Engineer: The target is the bacterial transcriptional repressor NrdR: MNCPFCNNSETKVVDSRDTNDGKTTRRRRECLKCAARFSTYEEVELLRVTVVKKNGEKVEYDKTKIEIGVRKALEKRPVSTEKIAKLLGDIEYSLHSLEKSEITTREIGKIVLKKLRELDEVAYVRFASVYKSFSSIESFKRELDTFDK

The starting design is an 81-residue minibinder: GEMERLKAKERRMERLLARAQERLAEFQEYMAILEDYKDDPEDKETEAELMVDARRMMKILRELIAELKGALARTRARMAQ

Structure prediction before any mutation:
Amino acid sequence: MNCPFCNNSETKVVDSRDTNDGKTTRRRRECLKCAARFSTYEEVELLRVTVVKKNGEKVEYDKTKIEIGVRKALEKRPVSTEKIAKLLGDIEYSLHSLEKSEITTREIGKIVLKKLRELDEVAYVRFASVYKSFSSIESFKRELDTFDK
Amino acid sequence: GEMERLKAKERRMERLLARAQERLAEFQEYMAILEDYKDDPEDKETEAELMVDARRMMKILRELIAELKGALARTRARMAQ
Repeated sequence: MNCPFCNNSETKVVDSRDTNDGKTTRRRRECLKCAARFSTYEEVELLRVTVVKKNGEKVEYDKTKIEIGVRKALEKRPVSTEKIAKLLGDIEYSLHSLEKSEITTREIGKIVLKKLRELDEVAYVRFASVYKSFSSIESFKRELDTFDK
Repeated sequence: GEMERLKAKERRMERLLARAQERLAEFQEYMAILEDYKDDPEDKETEAELMVDARRMMKILRELIAELKGALARTRARMAQ
């Protein structure tokens, strides 16, 4: 970690404390050259992958999109906030365990559906109605029309 | 020639039919789940909307399957000539 004042690369940690409900570690550092003190913040980075959409478009993984969809499917369901948080963590662990730099929205959807079904069957159906959308049925109609000639 | 086109068409229809039948089975499963929870006072309105949507999709899939079976039968009849 470079000193922000003199750009010397040798700095030492003089204090560390967990903050933000244990998700962030705040460290006090001292530059070994100029003795300046400053703070740094460390967070775990579990998932850094590219998401490949059905149309081939590539976007960066955004866990908040999954969280929003899952929480919406579980709306008014008798499922505790602790179980929801565990479910979201289990989803990210499953995605991480694929050991891929690129994953498809289809792969993500399959993992989410599997985990939701184990937790709440109604939420599973709610999520499936959105993720396995009625548009795929319309594609059957289009494909059927191609059999003429 | 024509026979090769008919055989390719038959195989495409068979794959599409299998996919449609699998999708119908998925909606049948969704309906079974929703029927078990239809009287839940917490979610009664939402479950009813999902049941309406699932029934509509099942109707569409059944119509597509019937149409595919008819088209497949006609294609097989042409191949037998």

Where do they meet?

Analyst: The binder lays two helices against a mostly helical stretch of NrdR. At one end, the target offers a hydrophobic patch of Ile137, Phe140, Leu144 and Phe147. Past Lys132 comes another, formed by Val122, Tyr124, Val125 and Ala128 and bordered by the charged Arg117, Glu121 and Arg126. The loop between the binder's helices reaches the target's Arg77. Every structure and every effect on binding described here comes from computation, not from measurement.

Engineer: Take that design as the parent. What does changing the binder's leucine 61 to glutamine do?

Analyst: It is predicted to destabilize the complex. Leu61, on the second helix, rests against the target's Ile137 and Phe140. The mutant cannot be placed reliably on the target, so its contacts are unknown. A polar amide plausibly suits that greasy patch poorly, but the explanation is tentative. Leucine stays.

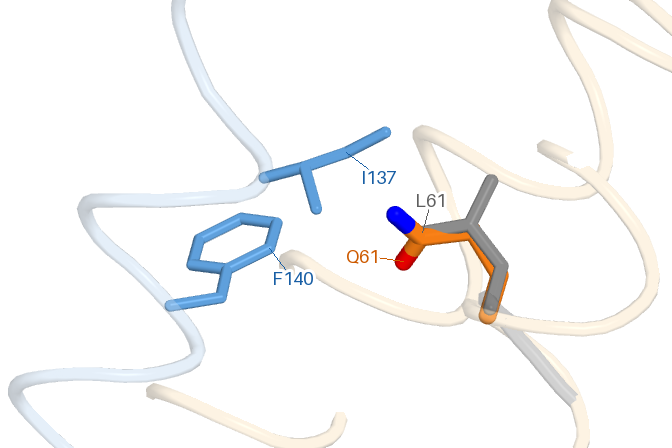
Leucine 61 to glutamine, with the old side chain gray, the new one orange, and target Ile137 and Phe140 blue. The close-ups each come from a single predicted structure, whose polar contacts are dashed; the text follows the consensus of the predictions, so the two can differ.

Engineer: What about threonine 46 to isoleucine?

Analyst: The computed effect is neutral, so the parent stands. Near the start of the second helix, either side chain lies against the target's Arg126. Both branch close to the backbone, and making this one wholly nonpolar brings no new partner.

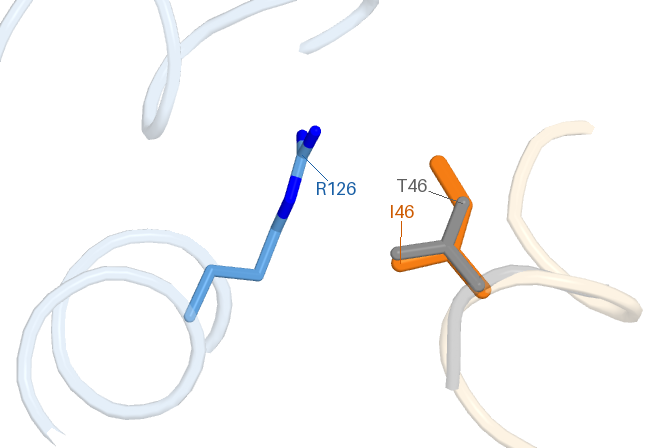
Threonine 46 to isoleucine, beside target Arg126.

Engineer: And aspartate 36 to arginine, on the first helix?

Analyst: That substitution is computed to be favorable, and the mutant becomes the parent. Asp36 has no lasting contact with the target, whereas arginine forms a salt bridge with its Glu121. A long, positive side chain seems a better match for that acidic neighbor. The binder's Glu29 and Tyr37 also gain hydrogen bonds to the target's Tyr124 and Glu121, respectively, although binder Asp43 loses its salt bridge to Arg77.

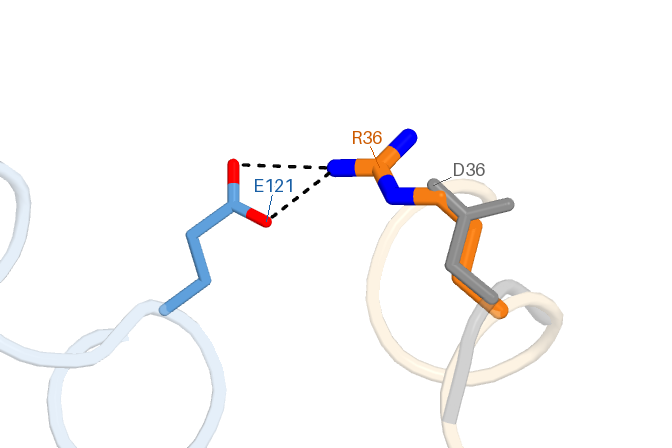
Aspartate 36 to arginine, with target Glu121.

Engineer: How does leucine 16 to tyrosine fare?

Analyst: It is computed to be unfavorable, and leucine is retained. From the first helix, Leu16 touches the target's Phe140, Glu143 and Leu144. Tyrosine hydrogen-bonds to Glu143 and reaches Phe147, but gives up Phe140 and Leu144, while the binder's Arg19 loses its salt bridge to Glu143. The new hydrogen bond apparently fails to repay those losses.

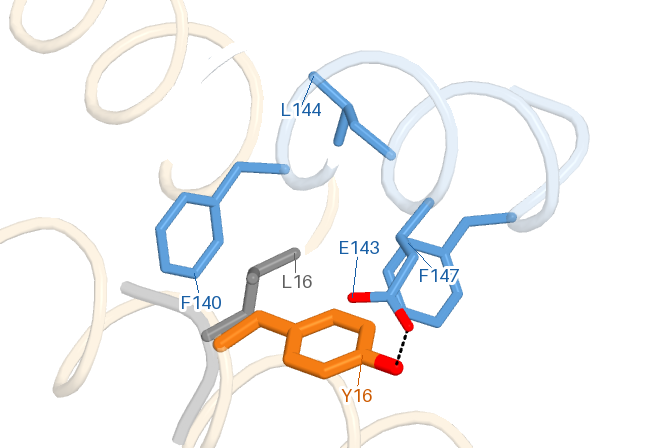
Leucine 16 to tyrosine, among target Phe140, Glu143, Leu144 and Phe147.

Engineer: Further along that helix, what happens with arginine 23 to methionine?

Analyst: This mutant is predicted to destabilize the complex and is set aside. Arg23 lies against the target's Lys132 and hydrogen-bonds to its backbone, despite their like charges. Methionine contacts the target's Phe140 instead, and the bond between binder Glu29 and target Tyr124 disappears. In this parent, the combined polar losses may outweigh any relief from charge repulsion.

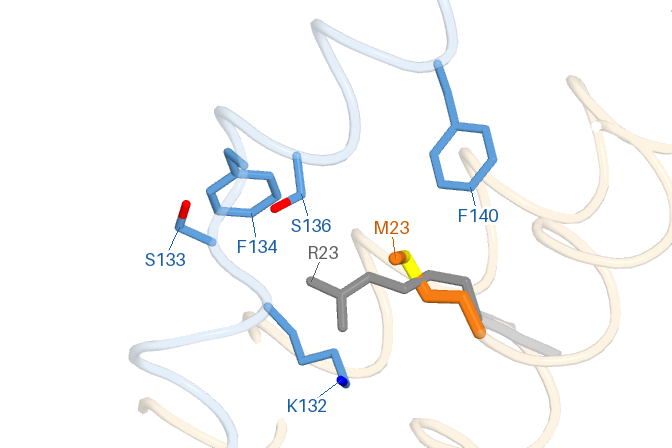
Arginine 23 to methionine, near target Lys132, Ser136 and Phe140.

Engineer: What is the result for tyrosine 30 to leucine?

Analyst: It is computed to be unfavorable, so Tyr30 remains. Both side chains reach from the first helix to the target's Tyr124, Val125 and Ala128, though with leucine the binder's Glu29 loses its hydrogen bond to Tyr124. Since the direct partners are unchanged, shape may matter: a flat ring could fit this surface better than a branched chain.

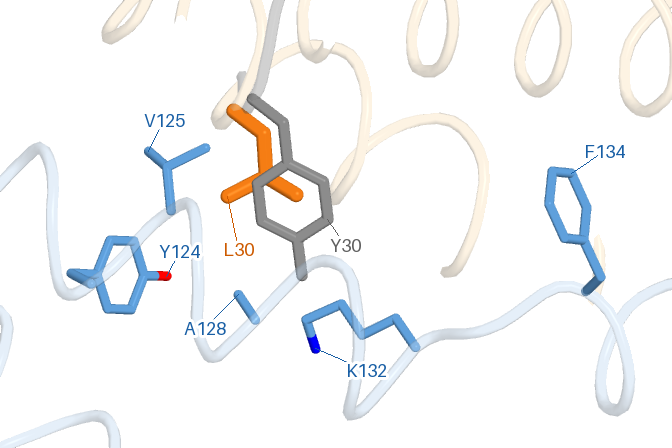
Tyrosine 30 to leucine, facing target Tyr124, Val125 and Ala128.

Engineer: And leucine 50 to phenylalanine, on the second helix?

Analyst: The prediction is that it destabilizes the complex, and the parent keeps leucine. Either residue leans on the target's Arg126, but contacts shift elsewhere. The binder's Glu29 and Ile33 both lose their hold on target Tyr124, while binder Tyr30 gains a hydrogen bond to target Lys132. The bulkier ring may be nudging the neighboring helix out of position.

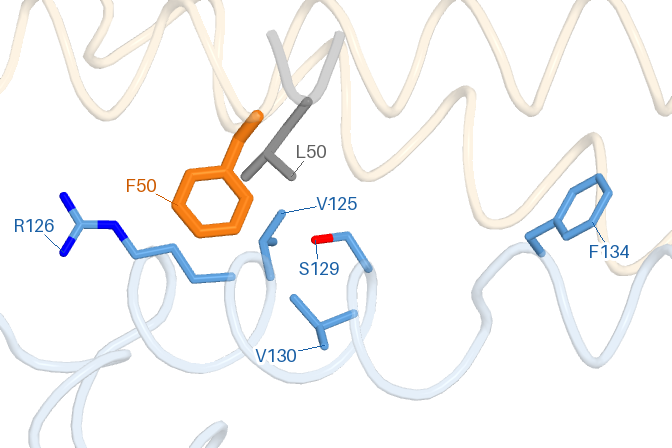
Leucine 50 to phenylalanine, with target Val125, Arg126 and Ser129.

Engineer: What does alanine 20 to isoleucine do?

Analyst: It is predicted to stabilize the complex and is carried forward. Ala20, on the first helix, already touches the target's Phe140, and isoleucine keeps that partner with no change elsewhere. The likely benefit is a fuller fit, since a larger hydrocarbon side chain can cover more of an aromatic ring than a methyl group can.

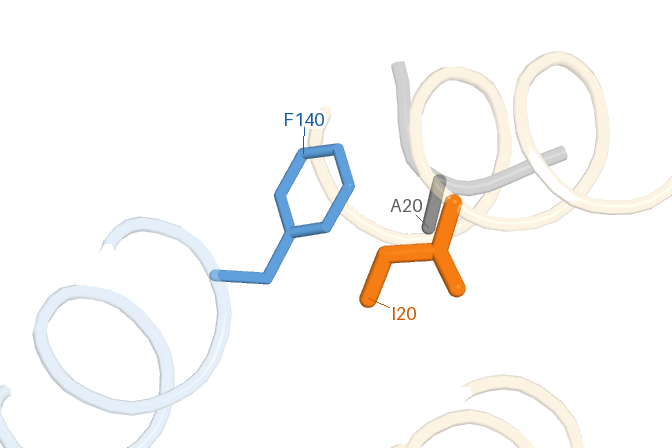
Alanine 20 to isoleucine, next to target Phe140.

Engineer: How about glutamate 47 to valine?

Analyst: Valine is computed to be favorable, making this mutant the parent. Both residues sit on the second helix against the target's Val122, a nonpolar neighbor that presumably prefers valine to a carboxylate. Elsewhere, the binder's Glu26, Tyr37 and Leu68 gain packing against the target's Lys132, Glu121 and Phe147, respectively. Salt bridges from binder Asp40 to target Arg77 and from binder Asp43 to target Arg126 are lost, so the benefit may reflect a broader settling of the interface.

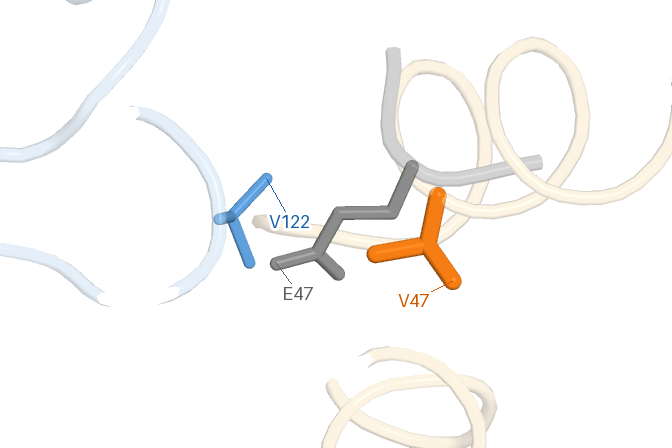
Glutamate 47 to valine beside target Val122, with the old binder superimposed on the new pose.

Engineer: In the loop, what comes of aspartate 43 to serine?

Analyst: The substitution is predicted to stabilize the complex, and it joins the parent. Just before this change, Asp43 is again paired with the target's Arg77 in a salt bridge, which serine replaces with a hydrogen bond. The binder's Glu42 now bonds to Arg77 through its backbone and touches target Pro78, and binder Thr46 hydrogen-bonds to target Arg126. A small, neutral residue may let the whole loop sit more snugly.

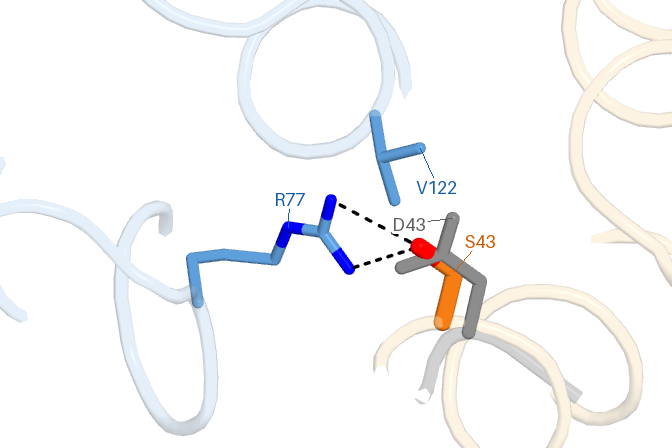
Aspartate 43 to serine, with target Arg77 and Val122.

Engineer: Back on the first helix, what about leucine 16 to phenylalanine?

Analyst: Predicted stability is about the same, so leucine stays. Phenylalanine keeps the target's Phe140, Glu143 and Leu144 and adds Phe147, but the binder's Arg19 slips off Phe140 and its Leu68 off Phe147. That looks like an even trade. The contrast with tyrosine suggests that a ring is acceptable as long as it preserves the hydrophobic contacts that leucine makes.

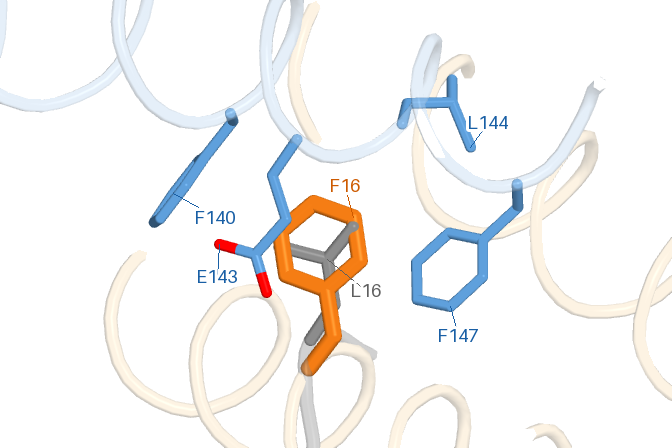
Leucine 16 to phenylalanine, among target Phe140, Glu143, Leu144 and Phe147.

Engineer: And glutamate 26 to phenylalanine?

Analyst: That is computed to be unfavorable and is not kept. Glu26, on the first helix, both lies along the target's Lys132 and pairs with its charge. Phenylalanine preserves only the packing, so the missing salt bridge is the likeliest cause. Farther away, binder Lys9 gains a salt bridge to target Asp148, and binder Ile60 loses touch with target Ile137.

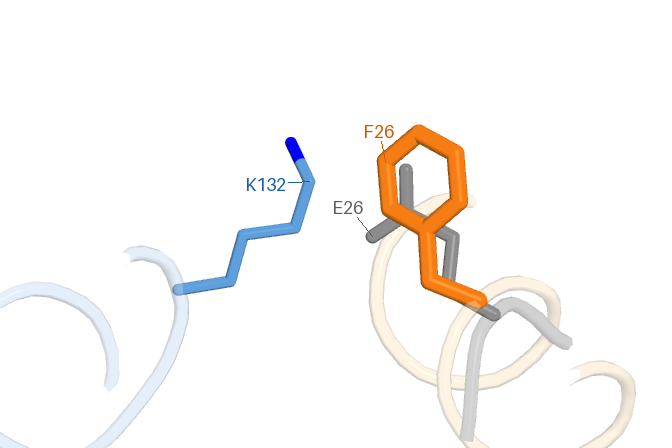
Glutamate 26 to phenylalanine, beside target Lys132.

Engineer: What follows from methionine 13 to glutamine?

Analyst: No clear change is predicted, and the parent is unaltered. Both side chains extend from the first helix to the target's Phe147. Glutamine is similar in length and flexibility, which may be enough to maintain this contact despite its polar tip.

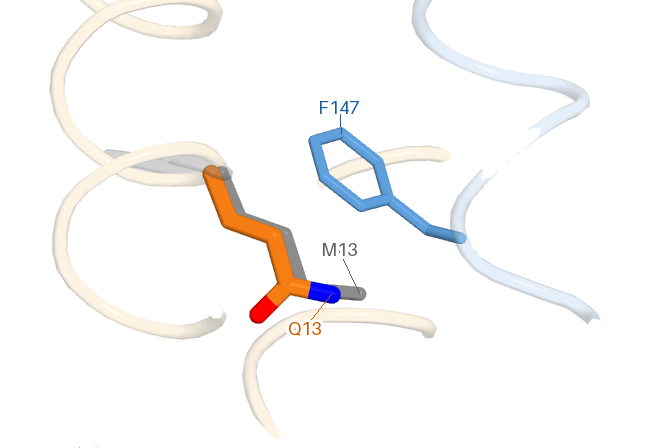
Methionine 13 to glutamine, next to target Phe147.

Engineer: How does tyrosine 30 to phenylalanine compare with the parent?

Analyst: The two are computed to be about level, so tyrosine remains. Phenylalanine still covers the target's Tyr124, Val125 and Ala128, and also meets Ser129 and Lys132. The hydroxyl therefore seems dispensable, and the extra neighbors bring no evident advantage.

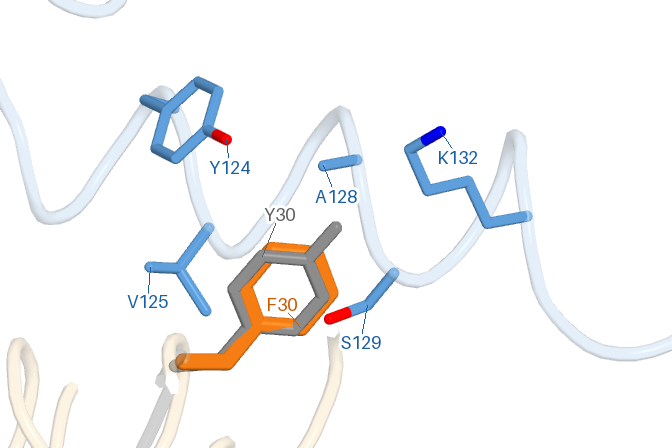
Tyrosine 30 to phenylalanine, with target Tyr124, Val125, Ala128, Ser129 and Lys132.

Engineer: What about arginine 23 to threonine?

Analyst: It is predicted to be neutral and is not adopted. In this parent, Arg23 hydrogen-bonds to the target's Ser136 and the backbone of Lys132, and rests against Lys132 and Phe140. Threonine retains only Phe140, so those hydrogen bonds appear not to be essential. Methionine also touches Phe140, yet is computed to be unfavorable in an earlier parent. The direct contacts do not explain the difference.

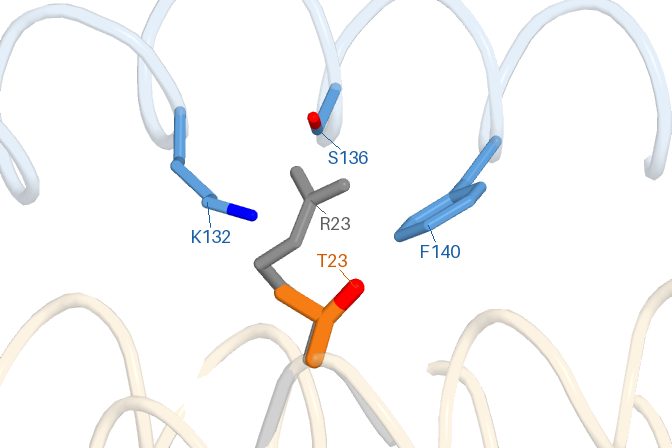
Arginine 23 to threonine, near target Lys132, Ser136 and Phe140.

Engineer: On the second helix, what does methionine 57 to glutamine do?

Analyst: It leaves predicted stability essentially unchanged, and methionine stays. Packing against the target's Ile137 gives way to a hydrogen bond with its Ser133. Meanwhile, binder Arg23 loses its bond to target Ser136, and binder Glu26 its packing against target Lys132. The new polar contact may roughly offset these losses.

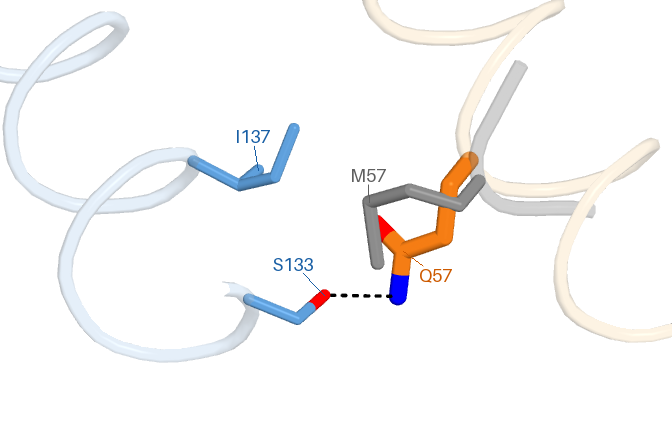
Methionine 57 to glutamine, with target Ser133 and Ile137.

Engineer: And isoleucine 60 to methionine, a turn further on?

Analyst: The computation finds little difference, so the parent keeps isoleucine. Each residue contacts the target's Ile137, and nothing else shifts. This spot seems to accept either a branched or an unbranched hydrophobic side chain.

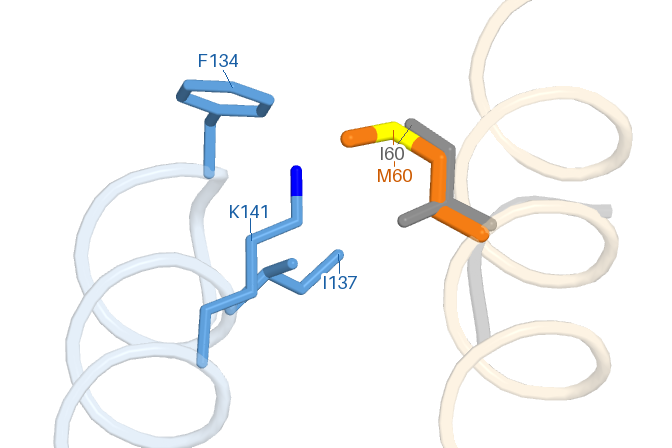
Isoleucine 60 to methionine, near target Phe134, Ile137 and Lys141.

Engineer: What happens with tyrosine 30 to histidine?

Analyst: Histidine is computed to be neutral and is not carried forward. Of tyrosine's partners on the target, it keeps Val125 but leaves Tyr124 and Ala128, and binder Ile60 parts from target Ile137. Leucine keeps all those partners at position 30 and still fares worse in its own comparison. The tolerated residues share a flat ring, which suggests that shape matters more here than the list of neighbors.

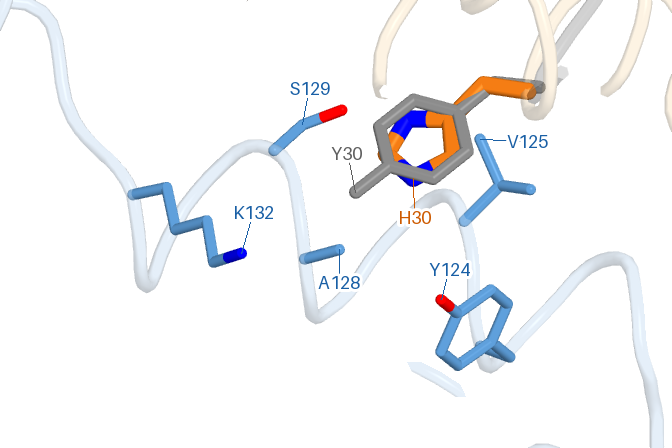
Tyrosine 30 to histidine, facing target Tyr124, Val125 and Ala128.

Engineer: How does lysine 9 to tryptophan fare?

Analyst: It is predicted neither to stabilize nor to destabilize the complex appreciably, so lysine stays. Early in the first helix, Lys9 touches the target's Phe147 and hydrogen-bonds to its backbone. Tryptophan lies against Phe147 and Asp148 without that bond, and binder Leu68 loses contact with Phe147. The larger surface probably just compensates.

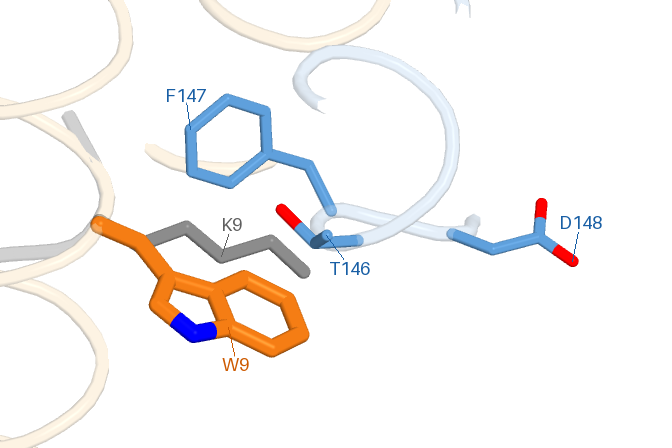
Lysine 9 to tryptophan, beside target Thr146, Phe147 and Asp148.

Engineer: Which design ranks best overall?

Analyst: The one combining alanine 20 to isoleucine, aspartate 36 to arginine, aspartate 43 to serine and glutamate 47 to valine. It is computed to be far more favorable than the start, and its interface is predicted with confidence. Its sequence is: GEMERLKAKERRMERLLARIQERLAEFQEYMAILERYKDDPESKETVAELMVDARRMMKILRELIAELKGALARTRARMAQ

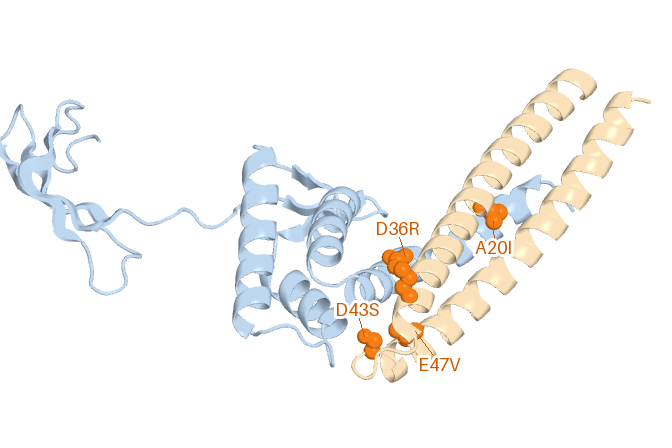
The whole final complex, with the target pale blue, the binder pale orange, and side chains that differ from the start as orange spheres.

Engineer: So what does this target want from a binder?

Analyst: The predictions favor hydrophobic cover for the target's Ile137, Phe140 and Leu144, supplied by the binder's Leu61, Ile20 and either leucine or phenylalanine at 16. Over the target's Val125 they favor a flat ring at binder position 30, and against its Val122 a compact nonpolar residue such as valine at 47.

Around those patches they favor complementary charges, with binder Arg36 facing target Glu121 and binder Glu26 facing target Lys132. The loop is different: beside the target's Arg77, a small hydrogen-bonding serine at 43 is preferred to an acid. Binder positions 9, 13, 46, 57 and 60 each tolerate the alternative considered, and position 23 accepts arginine or threonine.

In the binder, the predictions argue against glutamine at 61, tyrosine at 16, methionine at 23, leucine at 30, and phenylalanine at 26 or 50. Added hydrophobic bulk is favored where it appears to fill out an existing nonpolar contact, and is best avoided where it removes the charge partner of the target's Lys132 or loosens the contacts around its Tyr124.